Side-chain edits in a minibinder against a Flavobacterium periplasmic heavy metal sensor

The target is a periplasmic heavy metal sensor from an unclassified Flavobacterium, or possibly one domain of it.

Target sequence: MLFHLSNGPKDFRGPRKEPKEIIIEKLHFDSKQIAQYEALIATHRNTINTLDSTIKKLKRELYATLIENETPTNKTDSLFQAITEKQMAIEKVHFNHFLDIKKICKEEQLADYENLTAELAKIFSNKPPKK

Starting minibinder sequence: NDGFTDEELRAIYDEAQRLHEEALANGSDEIFEEMMDLVLRAARQANPYQFYLLIMLAIALAVEYRERRRQ

Here is the predicted structure of the unmutated complex.
């Protein structure tokens, strides 16, 4: 609903642009695409927050074992595995979110999408090129 | 991995956008890189969803910087 305000898609009233608003502008999403993107964002937020909460719970259980006289290795091994699986799920959810954004795009928008993902790939560079 | 408060995250957004505007006003790749370093350093301390938000901010501002420097 917020993203279909009568003020138009580019009329930002605050002193700063939110990332979602910039993405909508850069990809030139129409109203149907904005609705699809907003649904993706809501699902992504909920899924990531649930995974993060689960990881925190698993870590609390893991470190609670430190007070025991003998390390319960079957339990701690299971917790290590569960934590690792949830961390990997977070990475997959982020990556798939970008794939879902691509699926919203029309053919003529793919060049703009590629400009965004080219910048995304550069973020993980250890040493940015000088020029 | 507790991340930032809403106020801390807002302050990061505001400073990133201030540096972005300064980089454009001066035509300065050095100030642009300073902005990117700020955002990416914050992302390393963020919780998983805040990490995503800061990454999206960084790529959006980077695309905007490149486009506006060509003009």
């Amino acid at each position: 609903m917020l993203f279909h305000l009568s003020n138009g898609p580019k009329d930002f009233r605050g002193p700063r642009k939110e990332p979602k608003e910039i993405i909508i502008e850069k990809l030139h999403f129409d109203s149907k695409q904005i609705a699809q993107y907003e649904a993706l964002i809501a699902t992504h937020r909920n899924t990531i927050n649930t995974l993060d909460s689960t990881i925190k719970k698993l870590k609390r259980e893991l470190y609670a074992t430190l007070i025991e006289n003998e390390t319960p290795t079957n339990k701690t091994d299971s917790l290590f595995q569960a934590i690792t699986e949830k961390q990997m799920a977070i990475e997959k959810v982020h990556f798939n979110h970008f794939l879902d954004i691509k699926k919203i795009c029309k053919e003529e928008q793919l060049a703009d999408y590629e400009n965004l993902t080219a910048e995304l790939a550069k973020i993980f560079s250890n040493k940015p090129p000088k020029k | 991995n507790d991340g930032f408060t809403d106020e801390e995250l807002r302050a990061i957004y505001d400073e990133a956008q201030r540096l972005h505007e300064e980089a454009l006003a001066n035509g300065s790749d050095e100030i642009f890189e300073e902005m990117m370093d700020l955002v990416l350093r914050a992302a390393r301390q963020a919780n998983p969803y805040q990490f995503y938000l800061l990454i999206m901010l960084a790529i959006a501002l980077a695309v905007e910087y490149r486009e506006r420097r060509r003009q």

All structures and changes in binding described here are computed predictions, not measurements.

The first trial combines D2N, A16I and Y49W, and the target is predicted to find the result a tighter partner. On the binder's third helix, Trp49 keeps the tyrosine's packing against target His44 and Arg45, and its larger ring also reaches Ile41. Binder Asn2, in a loop, hydrogen-bonds to target Lys56, while position 16 makes no lasting contact. The credit cannot be divided, and all three edits pass into the current lead.

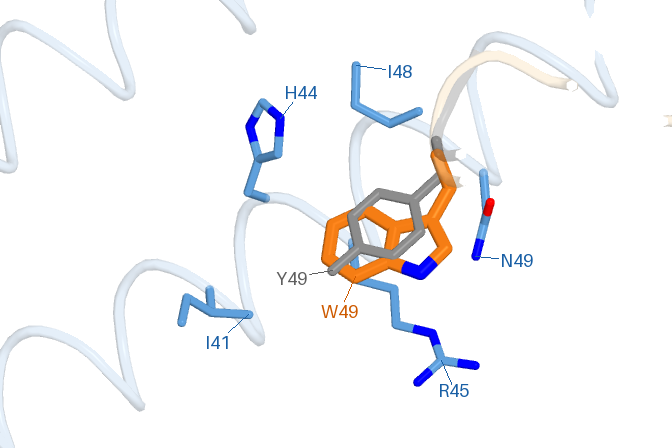
Y49W near target Ile41, His44 and Arg45, with the old side chain gray, the new one orange and the target's residues blue. In every panel, a dashed line is a polar contact in that particular model; only those that persist from model to model count as bonds in the text.

Given E64D in the second trial, improved binding is expected. The glutamate on the third helix only grazes target Lys26, whereas the aspartate packs against it and forms a salt bridge. The shorter side chain seems to place the same charge better, and binder Ile59 and Ala60 also gain packing on target Phe98 and Ile23, respectively. Asp64 is carried forward.

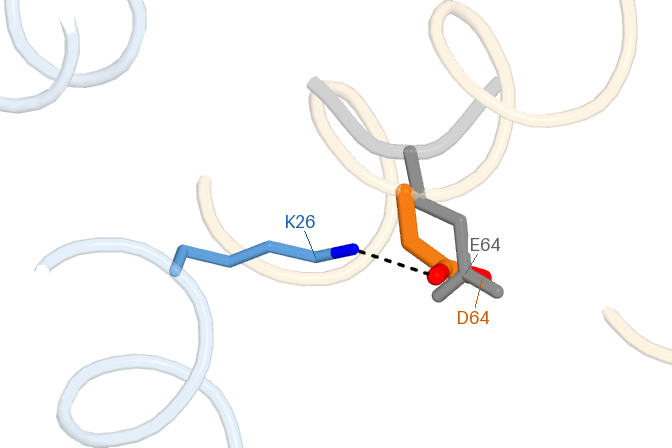
E64D beside target Lys26.

The binding call for the third trial, Y52F, A58G and A60K, is a large predicted loss. Phe52 touches more target residues than the tyrosine but lacks the hydroxyl to hydrogen-bond with target His97. Lys60 puts a long, charged chain where alanine fits against target Ile22 and Ile23, and Gly58 may weaken the third helix. The binder shifts on the target, and the edits are dropped.

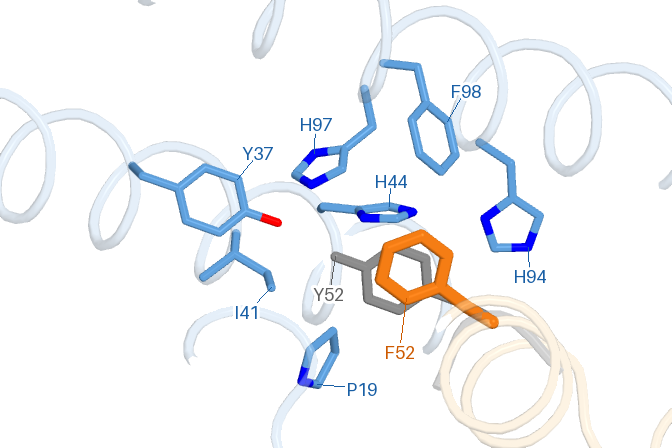
Y52F among target His44, His94, His97 and Phe98.

In the fourth trial, Y13I, W49Y and F51S leave the binder's modelled hold looser than that of the current lead. Small, polar Ser51 gives up the phenylalanine's packing on target His94 and Phe124, a plausible cost. Ile13 loses a hydrogen bond to the backbone of target Lys17, while Tyr49 still rests on target His44 and Arg45. None is kept.

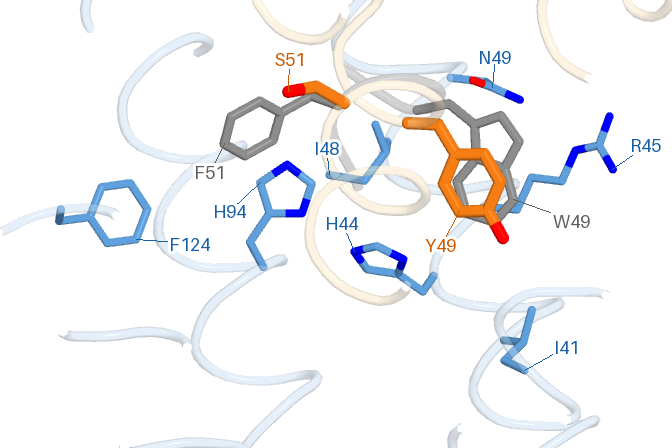
W49Y and F51S with target His44, Arg45, His94 and Phe124.

The fifth trial, D6L, E21W and D64P, likely disfavors complex formation strongly. Pro64 removes the salt bridge to target Lys26 and, lacking a backbone amide hydrogen, may distort the third helix. Leu6 and Trp21 add hydrophobic bulk to the first helix without settling against the target. The binder is displaced, and the current lead stands.

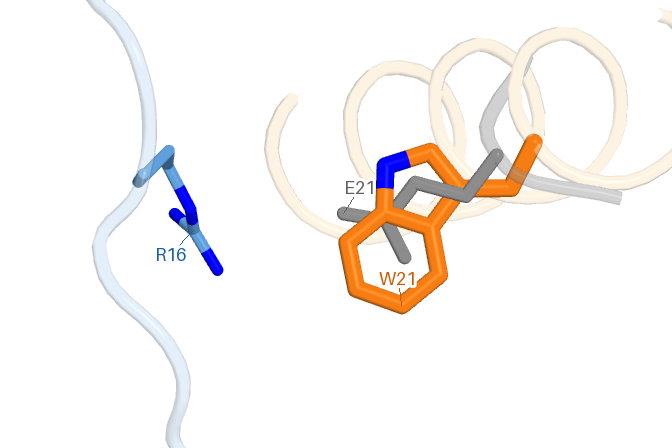
E21W near target Arg16.

Carrying E67Q in the sixth trial, the binder probably binds about as well as the current lead. A hydrogen bond to target Lys26 replaces the salt bridge. With binder Asp64 already pairing with that lysine, a neutral polar partner appears sufficient here. The edit is not adopted.

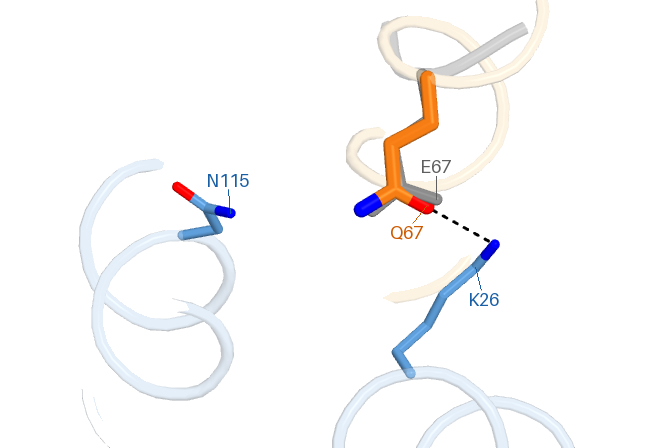
E67Q near target Lys26 and Asn115.

If the seventh trial's F51L, A58M and R66T are built into the binder, the target is expected to find it a looser partner. Leu51 fails to keep the aromatic ring's contacts with target His94 and Phe124, and short, neutral Thr66 loses the salt bridge to target Glu119. Met58 gains packing on target Ile123, apparently too little to compensate. The set is discarded.

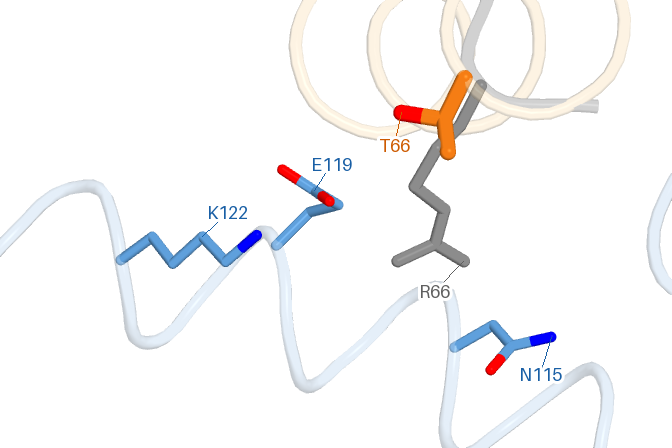
R66T near target Glu119 and Lys122.

Given N47T in the eighth trial, predicted binding is essentially unaltered. This binder loop position only brushes target Asp52 with either small polar side chain, so there is little to gain or lose. Asn47 stays.

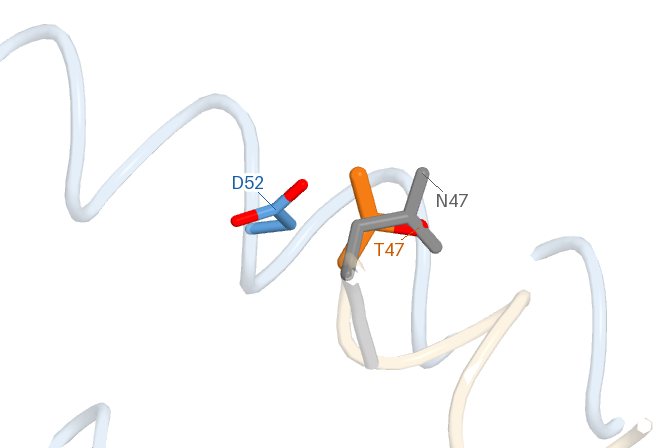
N47T beside target Asp52.

For the ninth trial, L9K, A62T and V63L, the computed call is a large loss. Lys9 gives up the leucine's packing on target Phe3, and Thr62 loses the alanine's close fit against target Glu119. Leu63 still meets target Asn115 and Leu116 but exchanges Lys26 for Glu119. The binder moves, perhaps because larger side chains crowd this face of the third helix, and the edits are rejected.

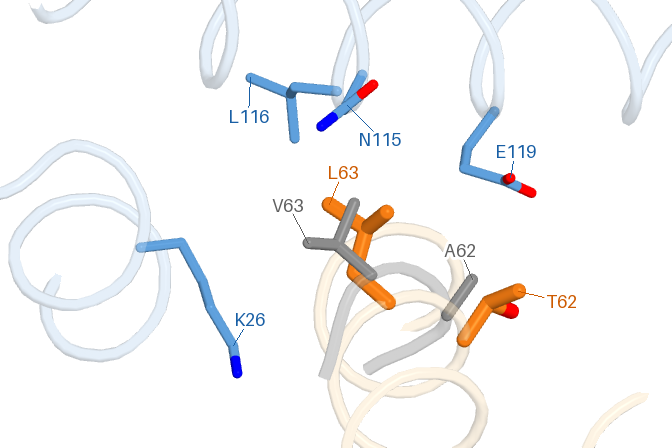
V63L and A62T with target Lys26, Asn115, Leu116 and Glu119.

In the tenth trial, R18E leaves the predicted hold much as it was. An acid should suit nearby target Arg16 better than another arginine does, but neither side chain makes more than glancing contact from the first helix. The current lead is unchanged.

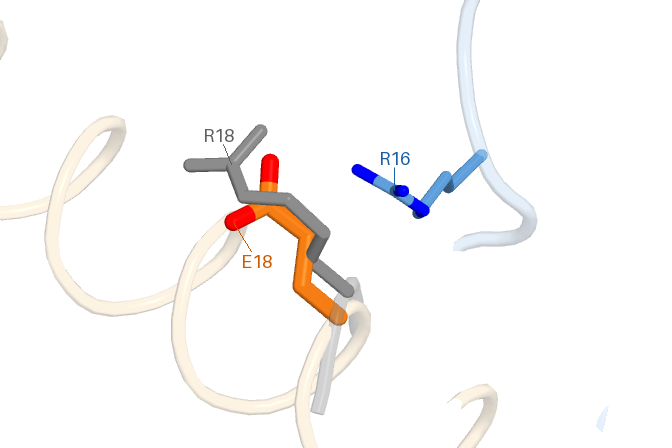
R18E near target Arg16.

The eleventh trial, Y13L, E15R and R18E, likely favors complex formation. Binder Glu18 now forms a salt bridge with target Arg16, and the backbone of binder Asn1 hydrogen-bonds to target Lys56. Leu13 loses the tyrosine's contacts with target Lys17 and Pro19, and position 15 stays clear of the target. Since R18E alone makes little difference, the accompanying edits may let the target's loop settle beside the glutamate. All three enter the current lead.

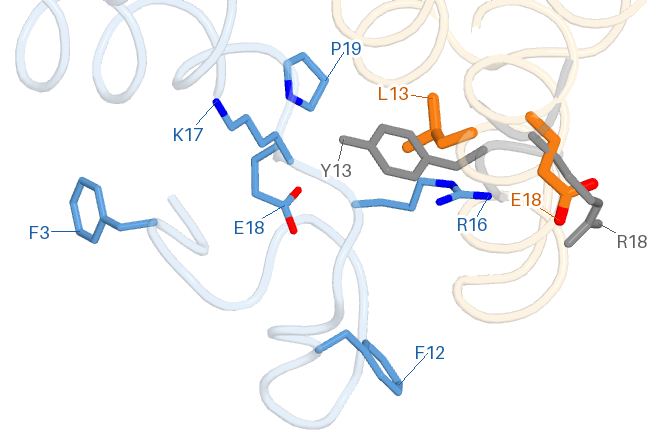
Y13L and R18E with target Arg16, Lys17 and Pro19.

Carrying N47R, I59W and R66K in the twelfth trial, the design is probably a much weaker binder than the current lead. Trp59 reaches target Ile101 and hydrogen-bonds to the backbone of target Leu116, but may be too bulky for the hydrophobic site that isoleucine fills. Arg47 pairs with target Asp52 at the price of approaching the like charge of target Lys56. Lys66 keeps the salt bridge to target Glu119 but not the packing. None is retained.

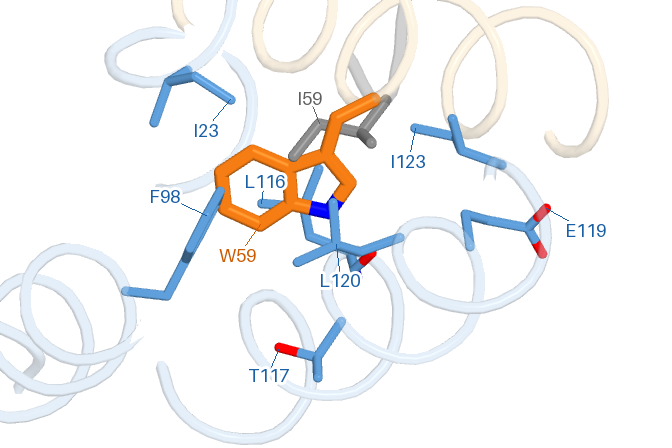
I59W among target Ile23, Phe98, Leu116 and Leu120.

With the thirteenth trial's D6W, E33S and Y52H in the binder, the target is predicted to find it a looser partner. His52 still touches target His44 but loses both the packing and the hydrogen bond with His97, probably for lack of reach. On the second helix, Ser33 gives up a salt bridge to target Lys127, and Trp6 finds no stable partner. The current lead stands.

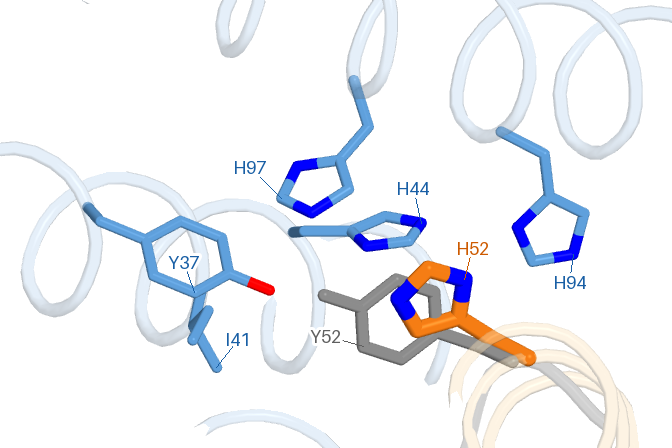
Y52H near target His44 and His97.

Given E7D in the fourteenth trial, binding is expected to be about the same. Neither acid makes lasting contact with the target from this point on the first helix, and the charge is conserved. Glu7 remains.

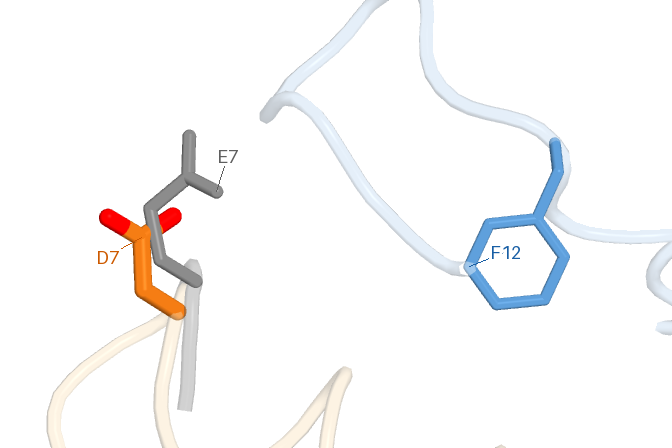
E7D with target Phe12.

The call for the fifteenth trial, I59L, is a large loss in predicted binding. Binder Ile59 packs against target Ile23, Phe98, Leu116, Glu119 and Leu120. Leucine loses Ile23 and Leu116 while picking up Ile123, and binder Val63 loses its contact with target Asn115. The two side chains are isomers, so branching pattern appears to matter beyond size or hydrophobicity. Isoleucine is kept.

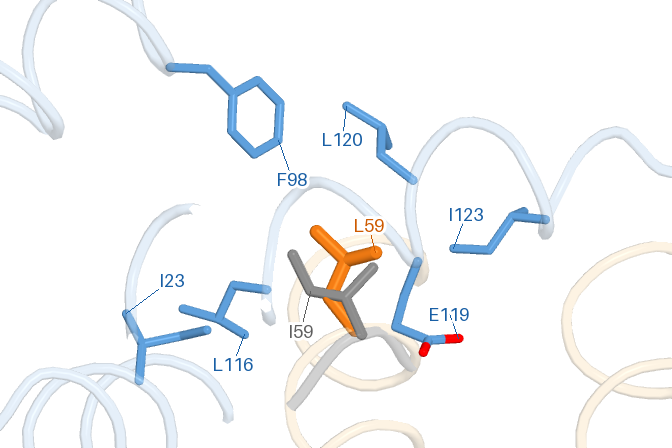
I59L among target Ile23, Phe98, Leu116, Leu120 and Ile123.

In the sixteenth trial, E21D leaves the modelled hold about as it was. Either acid forms a salt bridge with target Arg16, whose position in a loop may let it adapt. The hydrogen bond from binder Asn1 to target Lys56 disappears without evident cost. The edit is not taken up.

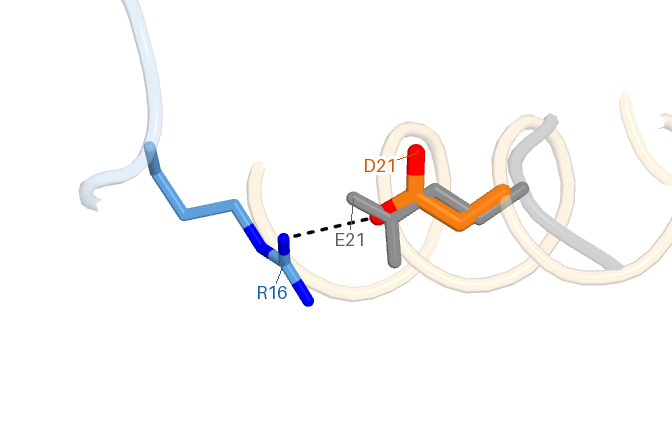
E21D beside target Arg16.

The seventeenth trial, L13Y, N47T and V63A, likely disfavors complex formation. Ala63 is too short to keep the valine's packing on target Asn115 and Leu116. Tyr13 regains target Pro19, but target Arg16 trades its salt bridge with binder Glu18 for one with Asp14, and binder Gln17 loses its hydrogen bond to the backbone of target Lys17. N47T is neutral alone in an earlier design, which makes the other two edits likelier causes. All are dropped.

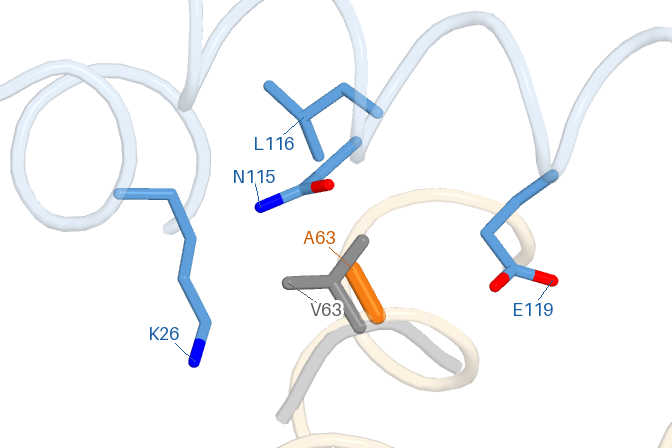
V63A near target Asn115, Leu116 and Glu119.

Carrying M56R in the eighteenth trial, the design probably binds far more weakly than the current lead. Binder Met56 lies against hydrophobic target Ile23 and Phe98. Arginine keeps Ile23 but leaves Phe98 and meets target Lys20, suggesting that a positive charge is poorly accommodated here. Polar contacts from binder Asn1, Gln17 and Glu18 also vanish, and methionine is retained.

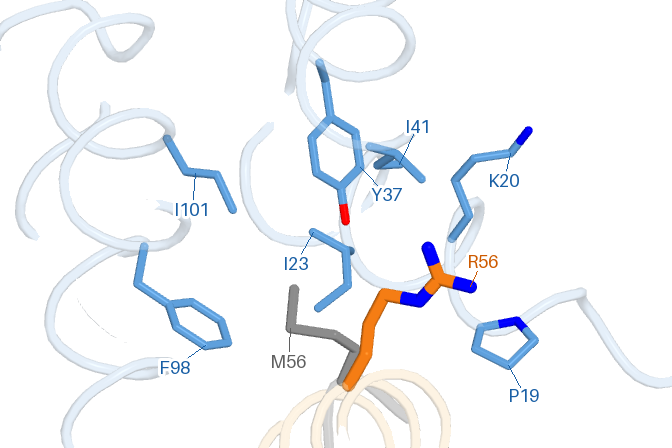
M56R among target Lys20, Ile23 and Phe98.

The best design comes from the eleventh trial and carries D2N, Y13L, E15R, A16I, R18E, Y49W and E64D. It is predicted to bind far better than the starting design, with a confidently modelled interface.

Final sequence: NNGFTDEELRAILDRIQELHEEALANGSDEIFEEMMDLVLRAARQANPWQFYLLIMLAIALAVDYRERRRQ

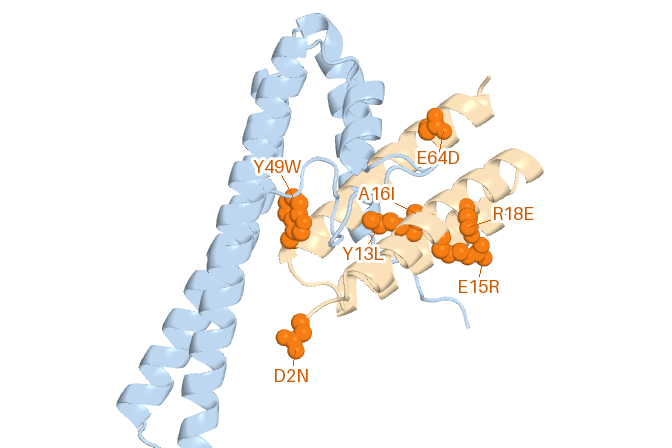
The final complex, with the target pale blue, the binder pale orange and the side chains that differ from the start as orange spheres.

The predictions favor a binder whose third helix fits closely against the target's hydrophobic surface around Ile23, Phe98, Leu116 and Leu120. Single edits support binder Met56 and Ile59 most directly, since charge at the former and different branching at the latter are both very costly. Combined edits suggest, less certainly, keeping alanine at binder positions 60 and 62 and valine at 63. They also favor aromatic binder residues: Trp49 against target His44 and Arg45, Phe51 against Phe124, and Tyr52 with its hydrogen bond to His97.

Around this core, the predictions favor complementary charges: binder Asp64 for target Lys26, acids at binder positions 18 and 21 for target Arg16 and, more tentatively, binder Arg66 for target Glu119 and binder Glu33 for target Lys127. Binder positions 7, 21, 47 and 67 tolerate conservative changes. The changes to avoid are charge or extra bulk in the core, loss of the aromatic contacts, and proline or glycine within the binding helix, even when a variant gains new contacts elsewhere.